Q: What surface does this nanobody cover on its target, carbonate dehydratase?
Target sequence: MIRKNPTGDLPVIAESAYIDHTAIICGKVVIGENVFVGPYAVIRADEVDDTGSMQPITIGCNSNIQDGVVIHSKSGAAVTIGEFSSIAHRSIVHGPCVVGDRVFIGFNSVLFNCVVGNGSVVRHNSVVDGRDLPENFYVPSTTRIGPLTDLSQFPPVSISASEFSEDVAHTNIDLVKGYKALQNEF
Starting nanobody: QVQLVESGGGLVQAGGSLRLSCAVSGRTDEVRAVGWFRQAPGKEREFVAGISLSLGSTYVADSAKGRFTISRDNAKNSVYLQMDSLKPEDTALYYCAASEELLMDLSGGESKYDYWGQGTQVTVSS

The two are predicted to dock like this:
Amino acid sequence: MIRKNPTGDLPVIAESAYIDHTAIICGKVVIGENVFVGPYAVIRADEVDDTGSMQPITIGCNSNIQDGVVIHSKSGAAVTIGEFSSIAHRSIVHGPCVVGDRVFIGFNSVLFNCVVGNGSVVRHNSVVDGRDLPENFYVPSTTRIGPLTDLSQFPPVSISASEFSEDVAHTNIDLVKGYKALQNEF
Amino acid sequence: QVQLVESGGGLVQAGGSLRLSCAVSGRTDEVRAVGWFRQAPGKEREFVAGISLSLGSTYVADSAKGRFTISRDNAKNSVYLQMDSLKPEDTALYYCAASEELLMDLSGGESKYDYWGQGTQVTVSS
């Protein structure tokens, strides 16, 4: 379901993107080319700041928003997700938030008030809250990162982790092509 | 808590320059953006310039564009406002403000800034 928010903003979605029929895309949302939005995903931009202004939720080309993901923001703040990035199953991205290019956000993870630098891999069941992650940063599964977390103790992104992230992005680009072809048959 | 202390204000002739400093102390790890605001007598406080500590971006209000520059020194936990080509209408009480929120619109209003300094007076004589 693609719909306006109370301020009358309608999502702007590239023709080549695939949006599952069960997904909810609401308000000031911009979705780039070849993006996959999976079943039961919710992408909702409907809160204004004190001046009545709202910055968009923007999803870059070739990225994927997997099933059950929730992307929302507060008080007009933006969410930006770069290109070739994956927001995996049941994760929450709550603005203000910037996710860079070629980032993997693992299953059931939470991002809030943070920057996740390009090429980073955040493994499953992790929380990044109020802290910025540099480029090519690795967060192991079940990790909490907050404002006071010592980032120097984290291992670098391994070749295998980076390859996994790229494989996820590629697989979802192929899924867009497959699902778009099915739409023409029904 | 986060504390902000402005310095560098004073009296200057039109066309002159001043450099304001905002020293940030306390829980500086929580500060994601710093902005400069000013309030002239009888007017509302207005945004002048801002810097995102998270993104490195800066923004300068139209009234000061080309004349004012905002920068930071991470080693000293300080943010600077370099004011060149000063005009009498720049006369105001200048405030430093800090936000705990990642701001992509630095000029999005005073409500986005959680901590405020006491202000430093800038007076530009004709």

A: It covers a patch of short strands and neighbouring loops, where hydrophobic side chains lie among polar and charged ones. All structures and binding effects here are computed, not measured. Numbering runs sequentially along each chain, with no antibody scheme. Edits are always to the nanobody, and each step is made on, and compared with, the best design so far.

Q: What comes of Arg32 to Ala in CDR1 with Glu101 to Arg in CDR3?

A: The pair is predicted to be strongly deleterious, with no reliable binding pose. Arg32 hydrogen-bonds to the target's Asn113 and forms a salt bridge with Asp132, which alanine cannot do. Glu101 pairs with the target's Lys74, which arginine might repel. Either edit could be responsible, and neither is kept.

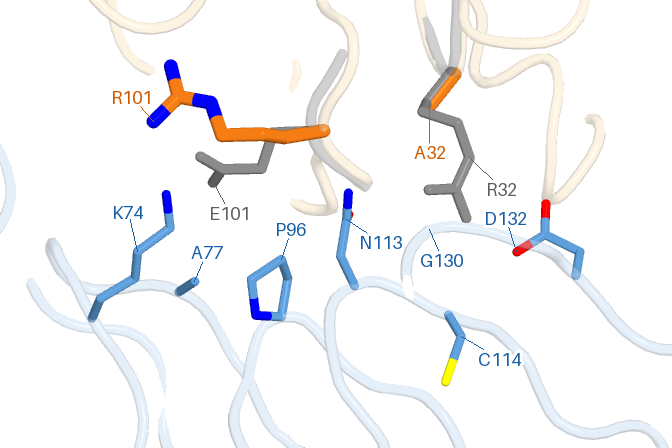
Arg32 to Ala and Glu101 to Arg, overlaid on the earlier pose, with old side chains gray, new ones orange and target residues, including Lys74, Asn113 and Asp132, blue. In every panel, a dashed line is a polar contact in that particular model; the discussion ignores those that don't recur across predictions.

Q: And Ser54 to Lys in CDR2 with Lys112 to Gln in CDR3?

A: These too are predicted to be strongly deleterious, and the model cannot place the nanobody with confidence. Ser54 hydrogen-bonds to the target's Asp132, and Lys112 to the backbone of its Ser75. Lysine may be too long for position 54, though the two effects cannot be separated. Both are dropped.

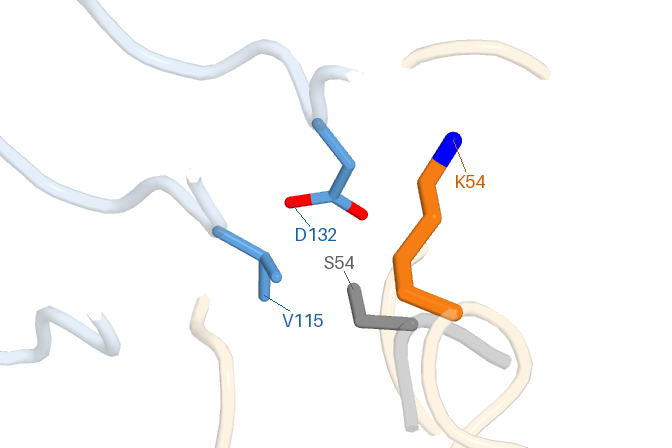
Ser54 to Lys, overlaid on the earlier pose, with target Val115 and Asp132.

Q: What does Glu100 to Phe in CDR3 do?

A: It is predicted to be beneficial, and is carried forward. Both residues hydrogen-bond to the target's Asn113 through their backbone, and the ring adds no contact. Elsewhere, the nanobody's Glu30 comes to rest against the target's Pro147. The contacts do not clearly explain the gain.

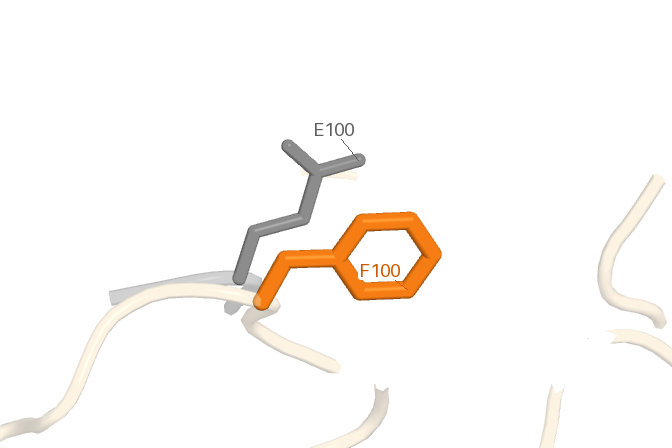
Glu100 to Phe, with no target residue near enough to be drawn.

Q: How about Asp29 to Pro in CDR1 with Glu101 to Tyr?

A: Together they are predicted to be beneficial, and both stay. Asp29 has no lasting contact, whereas proline lies against the target's Leu148. Position 101 gives up its salt bridge with the target's Lys74, and tyrosine spreads over Phe112 and Asn113 as well as Pro96. Added nonpolar contact plausibly helps, but neither edit can take sole credit.

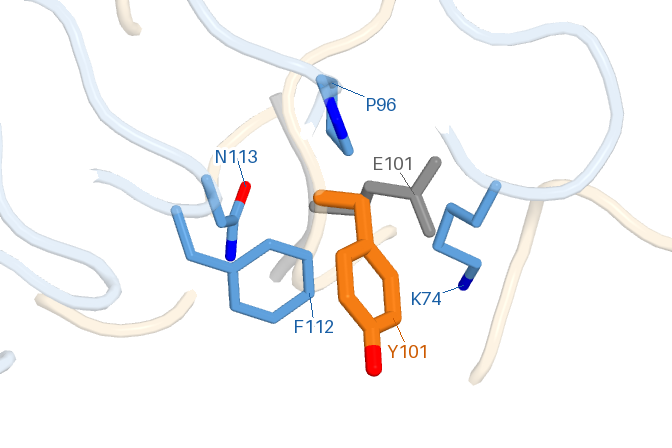
Glu101 to Tyr, with target Lys74, Pro96, Phe112 and Asn113.

Q: What follows from Asp105 to His in CDR3?

A: This edit is predicted to be deleterious, so aspartate stays. Both side chains rest against the target's Gln55, leaving the loss unexplained by contacts.

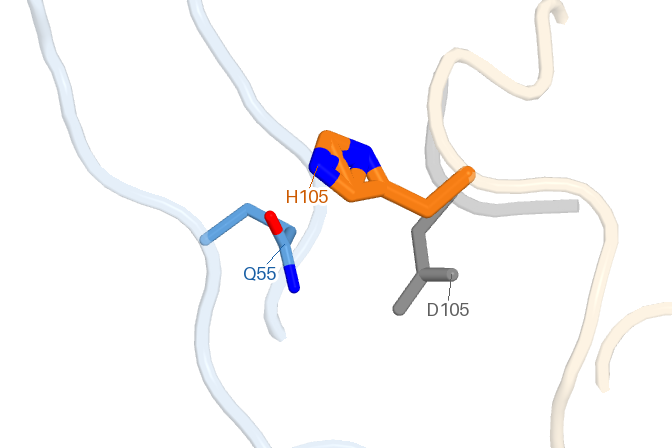
Asp105 to His, with target Gln55.

Q: How does Arg32 to Ala fare with Lys112 to Tyr?

A: The combination is predicted to be strongly deleterious and is discarded. No dependable pose emerges. Lys112 now only grazes the target's Asp49, while Arg32 holds Asn113 and Asp132. That points toward the loss of arginine, without clearing the tyrosine.

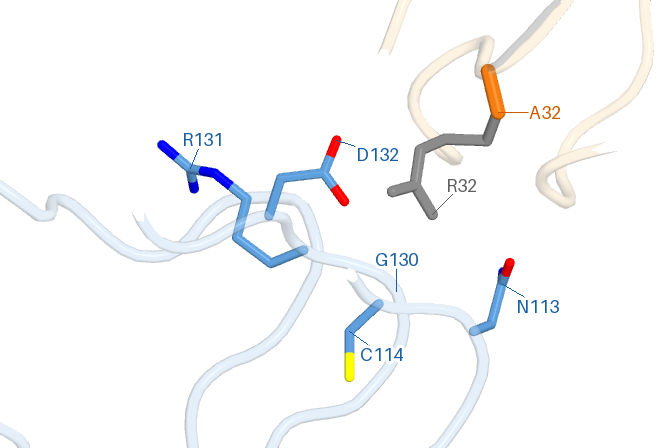
Arg32 to Ala, overlaid on the earlier pose, with target Asn113, Arg131 and Asp132.

Q: What about Leu102 to Met in CDR3?

A: Methionine is predicted to be deleterious, and leucine remains. Leu102 nestles against the target's Pro96, Asn113, Cys114 and Val115. Methionine keeps the backbone hydrogen bond to Asn113 and reaches Cys97 and Val98, but no longer packs against Asn113. Leucine's branched, less flexible shape may suit this hydrophobic patch better than extra reach does.

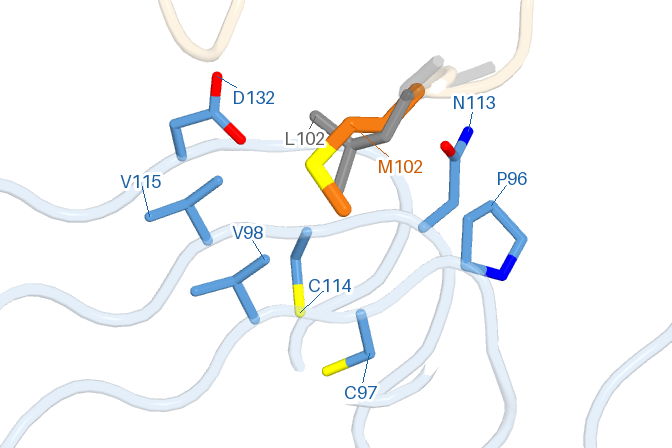
Leu102 to Met, with target Pro96, Cys97, Val98, Asn113, Cys114 and Val115.

Q: And Phe100 to His with Tyr101 to Phe?

A: The pair is predicted to be neutral and is not adopted. His100 keeps the backbone hydrogen bond. Phe101 covers the same target residues as tyrosine, plus Lys74, while the nanobody's Glu30 leaves the target's Pro147. Tyrosine's hydroxyl seems dispensable, unless the edits offset each other.

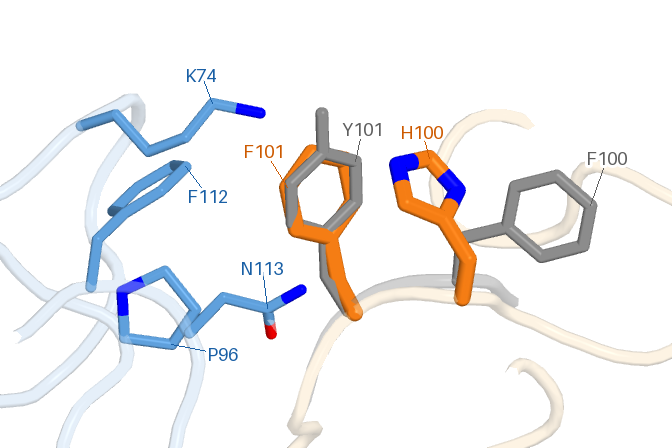
Phe100 to His and Tyr101 to Phe, with target Lys74, Pro96, Phe112 and Asn113.

Q: What happens with Ser54 to Arg and Tyr101 to Gly?

A: They are predicted to be strongly deleterious, leaving the pose uncertain, and neither is kept. Glycine removes the ring that covers the target's Pro96, Phe112 and Asn113. Arginine could in principle pair with the target's Asp132, but may not fit where serine does. Either change could account for the result.

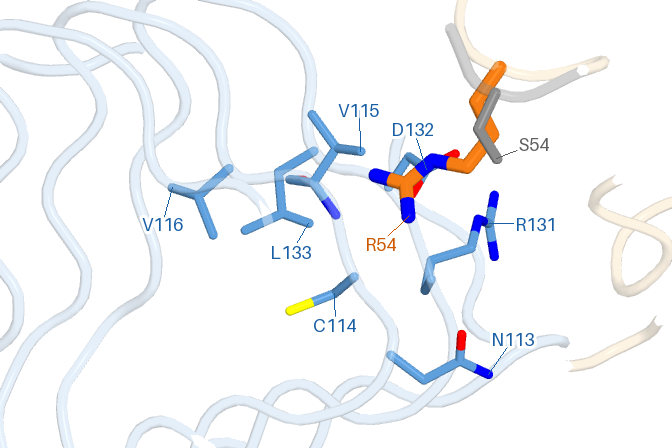
Ser54 to Arg, overlaid on the earlier pose, with target Val115, Arg131 and Asp132.

Q: How do Pro29 to Gly and Tyr101 to Glu compare?

A: This combination is predicted to be deleterious, so proline and tyrosine stay. Glycine loses contact with the target's Leu148. Glutamate regains the salt bridge to Lys74 and still touches Pro96, but leaves Phe112 and Asn113. The nanobody's Lys112 also recovers its bond to the target's Ser75 backbone. These polar gains apparently fail to repay the lost packing, though the two positions again change together.

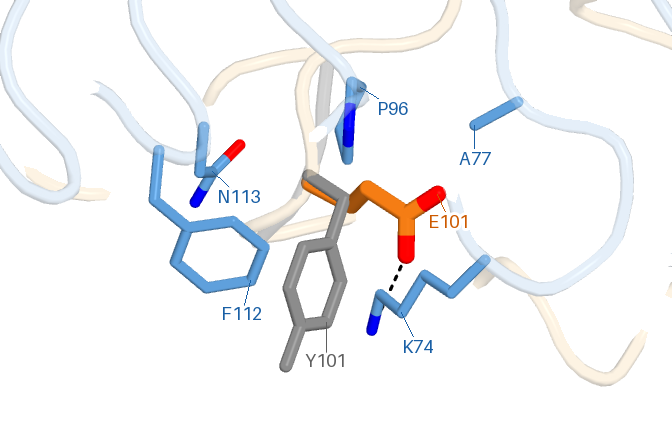
Tyr101 to Glu, with target Lys74, Pro96, Phe112 and Asn113.

Q: What does Phe100 to Asn do?

A: It is predicted to be neutral, and phenylalanine is retained. The backbone bond to the target's Asn113 persists, and the nanobody's Lys112 settles against the target's Asp49. Since asparagine serves about as well as a ring, the earlier gain here may come from removing glutamate's charge.

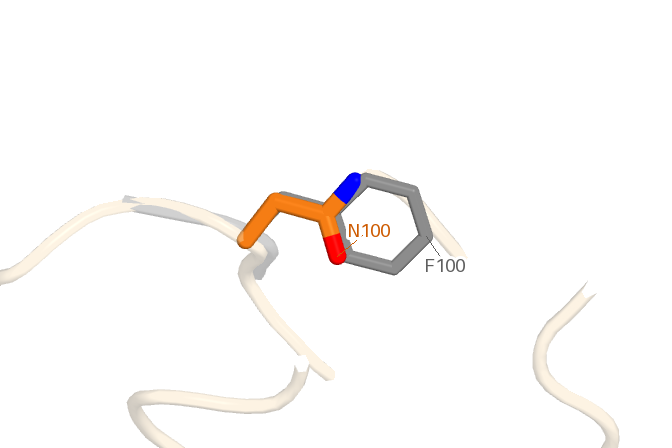
Phe100 to Asn, with no target residue close enough to show.

Q: And Arg32 to Leu?

A: Leucine is predicted to be strongly deleterious and is rejected. It yields no trustworthy pose, and its side chain can supply neither the hydrogen bonds to the target's Asn113 nor the salt bridge with Asp132. As a lone edit, it suggests that losing these interactions is enough to unsettle the complex.

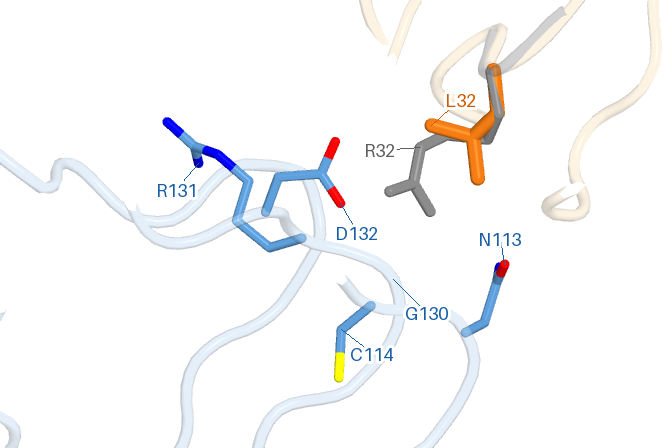
Arg32 to Leu, overlaid on the earlier pose, with target Asn113, Arg131 and Asp132.

Q: What comes of Ser54 to Thr?

A: The edit is predicted to be deleterious, so serine stays. Threonine keeps the hydrogen bond to the target's Asp132 and also presses against that residue. Its extra methyl group may crowd the site, which would fit the poor results of the pairs containing lysine or arginine here.

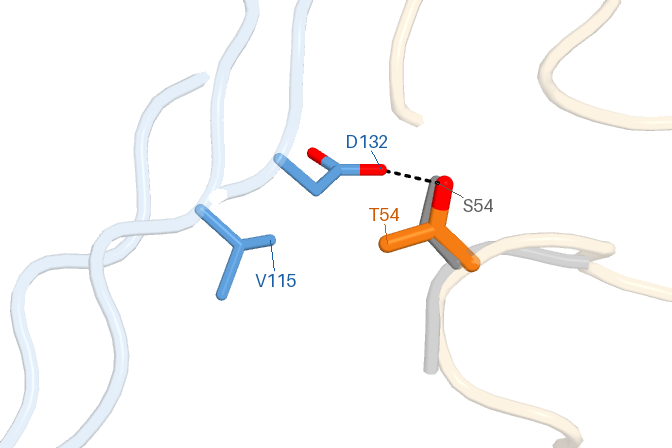
Ser54 to Thr, with target Val115 and Asp132.

Q: How does Arg32 to Lys fare?

A: Lysine is predicted to be beneficial and joins the best design so far. It keeps the salt bridge with the target's Asp132 and the bond to Asn113's backbone, while packing replaces the other hydrogen bond to Asn113. The nanobody's Glu30 leaves the target's Pro147 for a salt bridge with Arg131, though this brings it near the like-charged Asp132. In CDR3, Leu102 gains the target's Val98 and Met104 loses Pro96. The slimmer side chain may preserve the essential charge while letting its neighbours settle better.

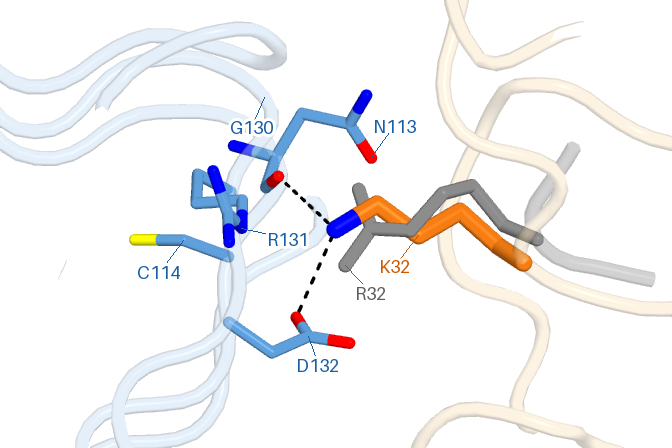
Arg32 to Lys, with target Asn113, Arg131 and Asp132.

Q: What about Leu55 to Val in CDR2?

A: Valine is predicted to be deleterious and is not kept. Leucine rests against the target's Val115, which the shorter valine only brushes, and the nanobody's Glu30 loses its salt bridge with the target's Arg131. Leucine's length seems to matter here.

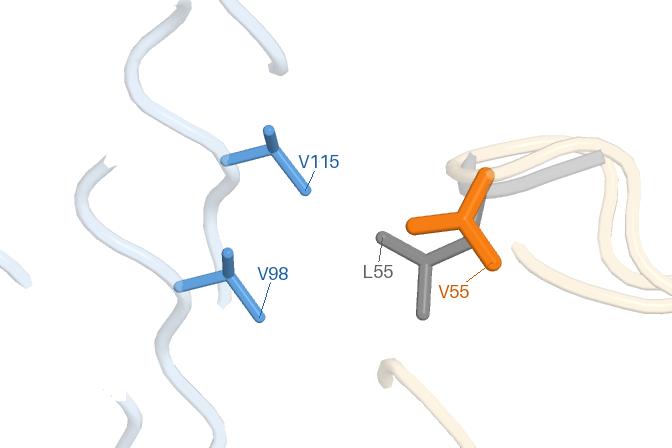
Leu55 to Val, with target Val98 and Val115.

Q: Which design is best overall?

A: It carries Asp29 to Pro, Arg32 to Lys, Glu100 to Phe and Glu101 to Tyr. It is predicted to bind far better than the starting nanobody, with moderate confidence in the modelled interface.
Final sequence: QVQLVESGGGLVQAGGSLRLSCAVSGRTPEVKAVGWFRQAPGKEREFVAGISLSLGSTYVADSAKGRFTISRDNAKNSVYLQMDSLKPEDTALYYCAASFYLLMDLSGGESKYDYWGQGTQVTVSS

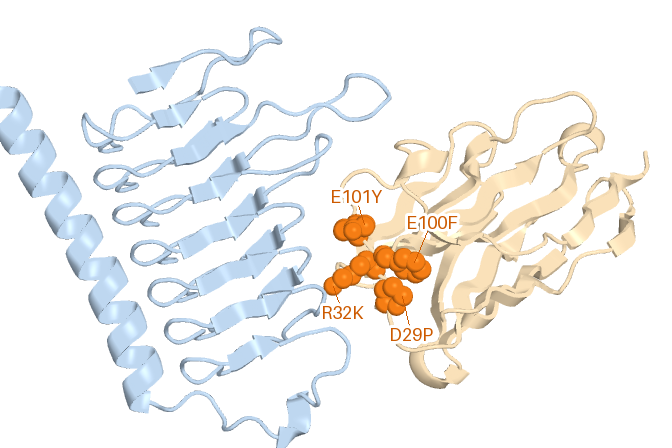
The final complex, with the target pale blue, the nanobody pale orange and side chains that differ from the start as orange spheres.

Q: What does this target want from a binder?

A: The predictions favor a positive charge at binder position 32, lysine over arginine, engaging the target's Asn113 and Asp132. They also favor a small serine at 54 to hydrogen-bond to Asp132. Leucines at 55 and 102 suit the hydrophobic patch around the target's Val115. An aromatic ring at 101 appears to suit the target's Pro96 and Phe112, although its benefit is never separated from that of proline at 29, whose contact with Leu148 is not evident in the final model. Position 100 binds through its backbone and accepts varied uncharged side chains.

The binder's Glu30 and Lys112 add salt bridges to the target's Arg131 and Asp49. Its Met104 lies against the target's Ala78 and Val98, and its Ser111 hydrogen-bonds to Asp50, though neither is varied.

The predictions argue against nonpolar residues at binder position 32, extra bulk at 54, valine at 55, glutamate at 100, methionine at 102 and histidine at 105.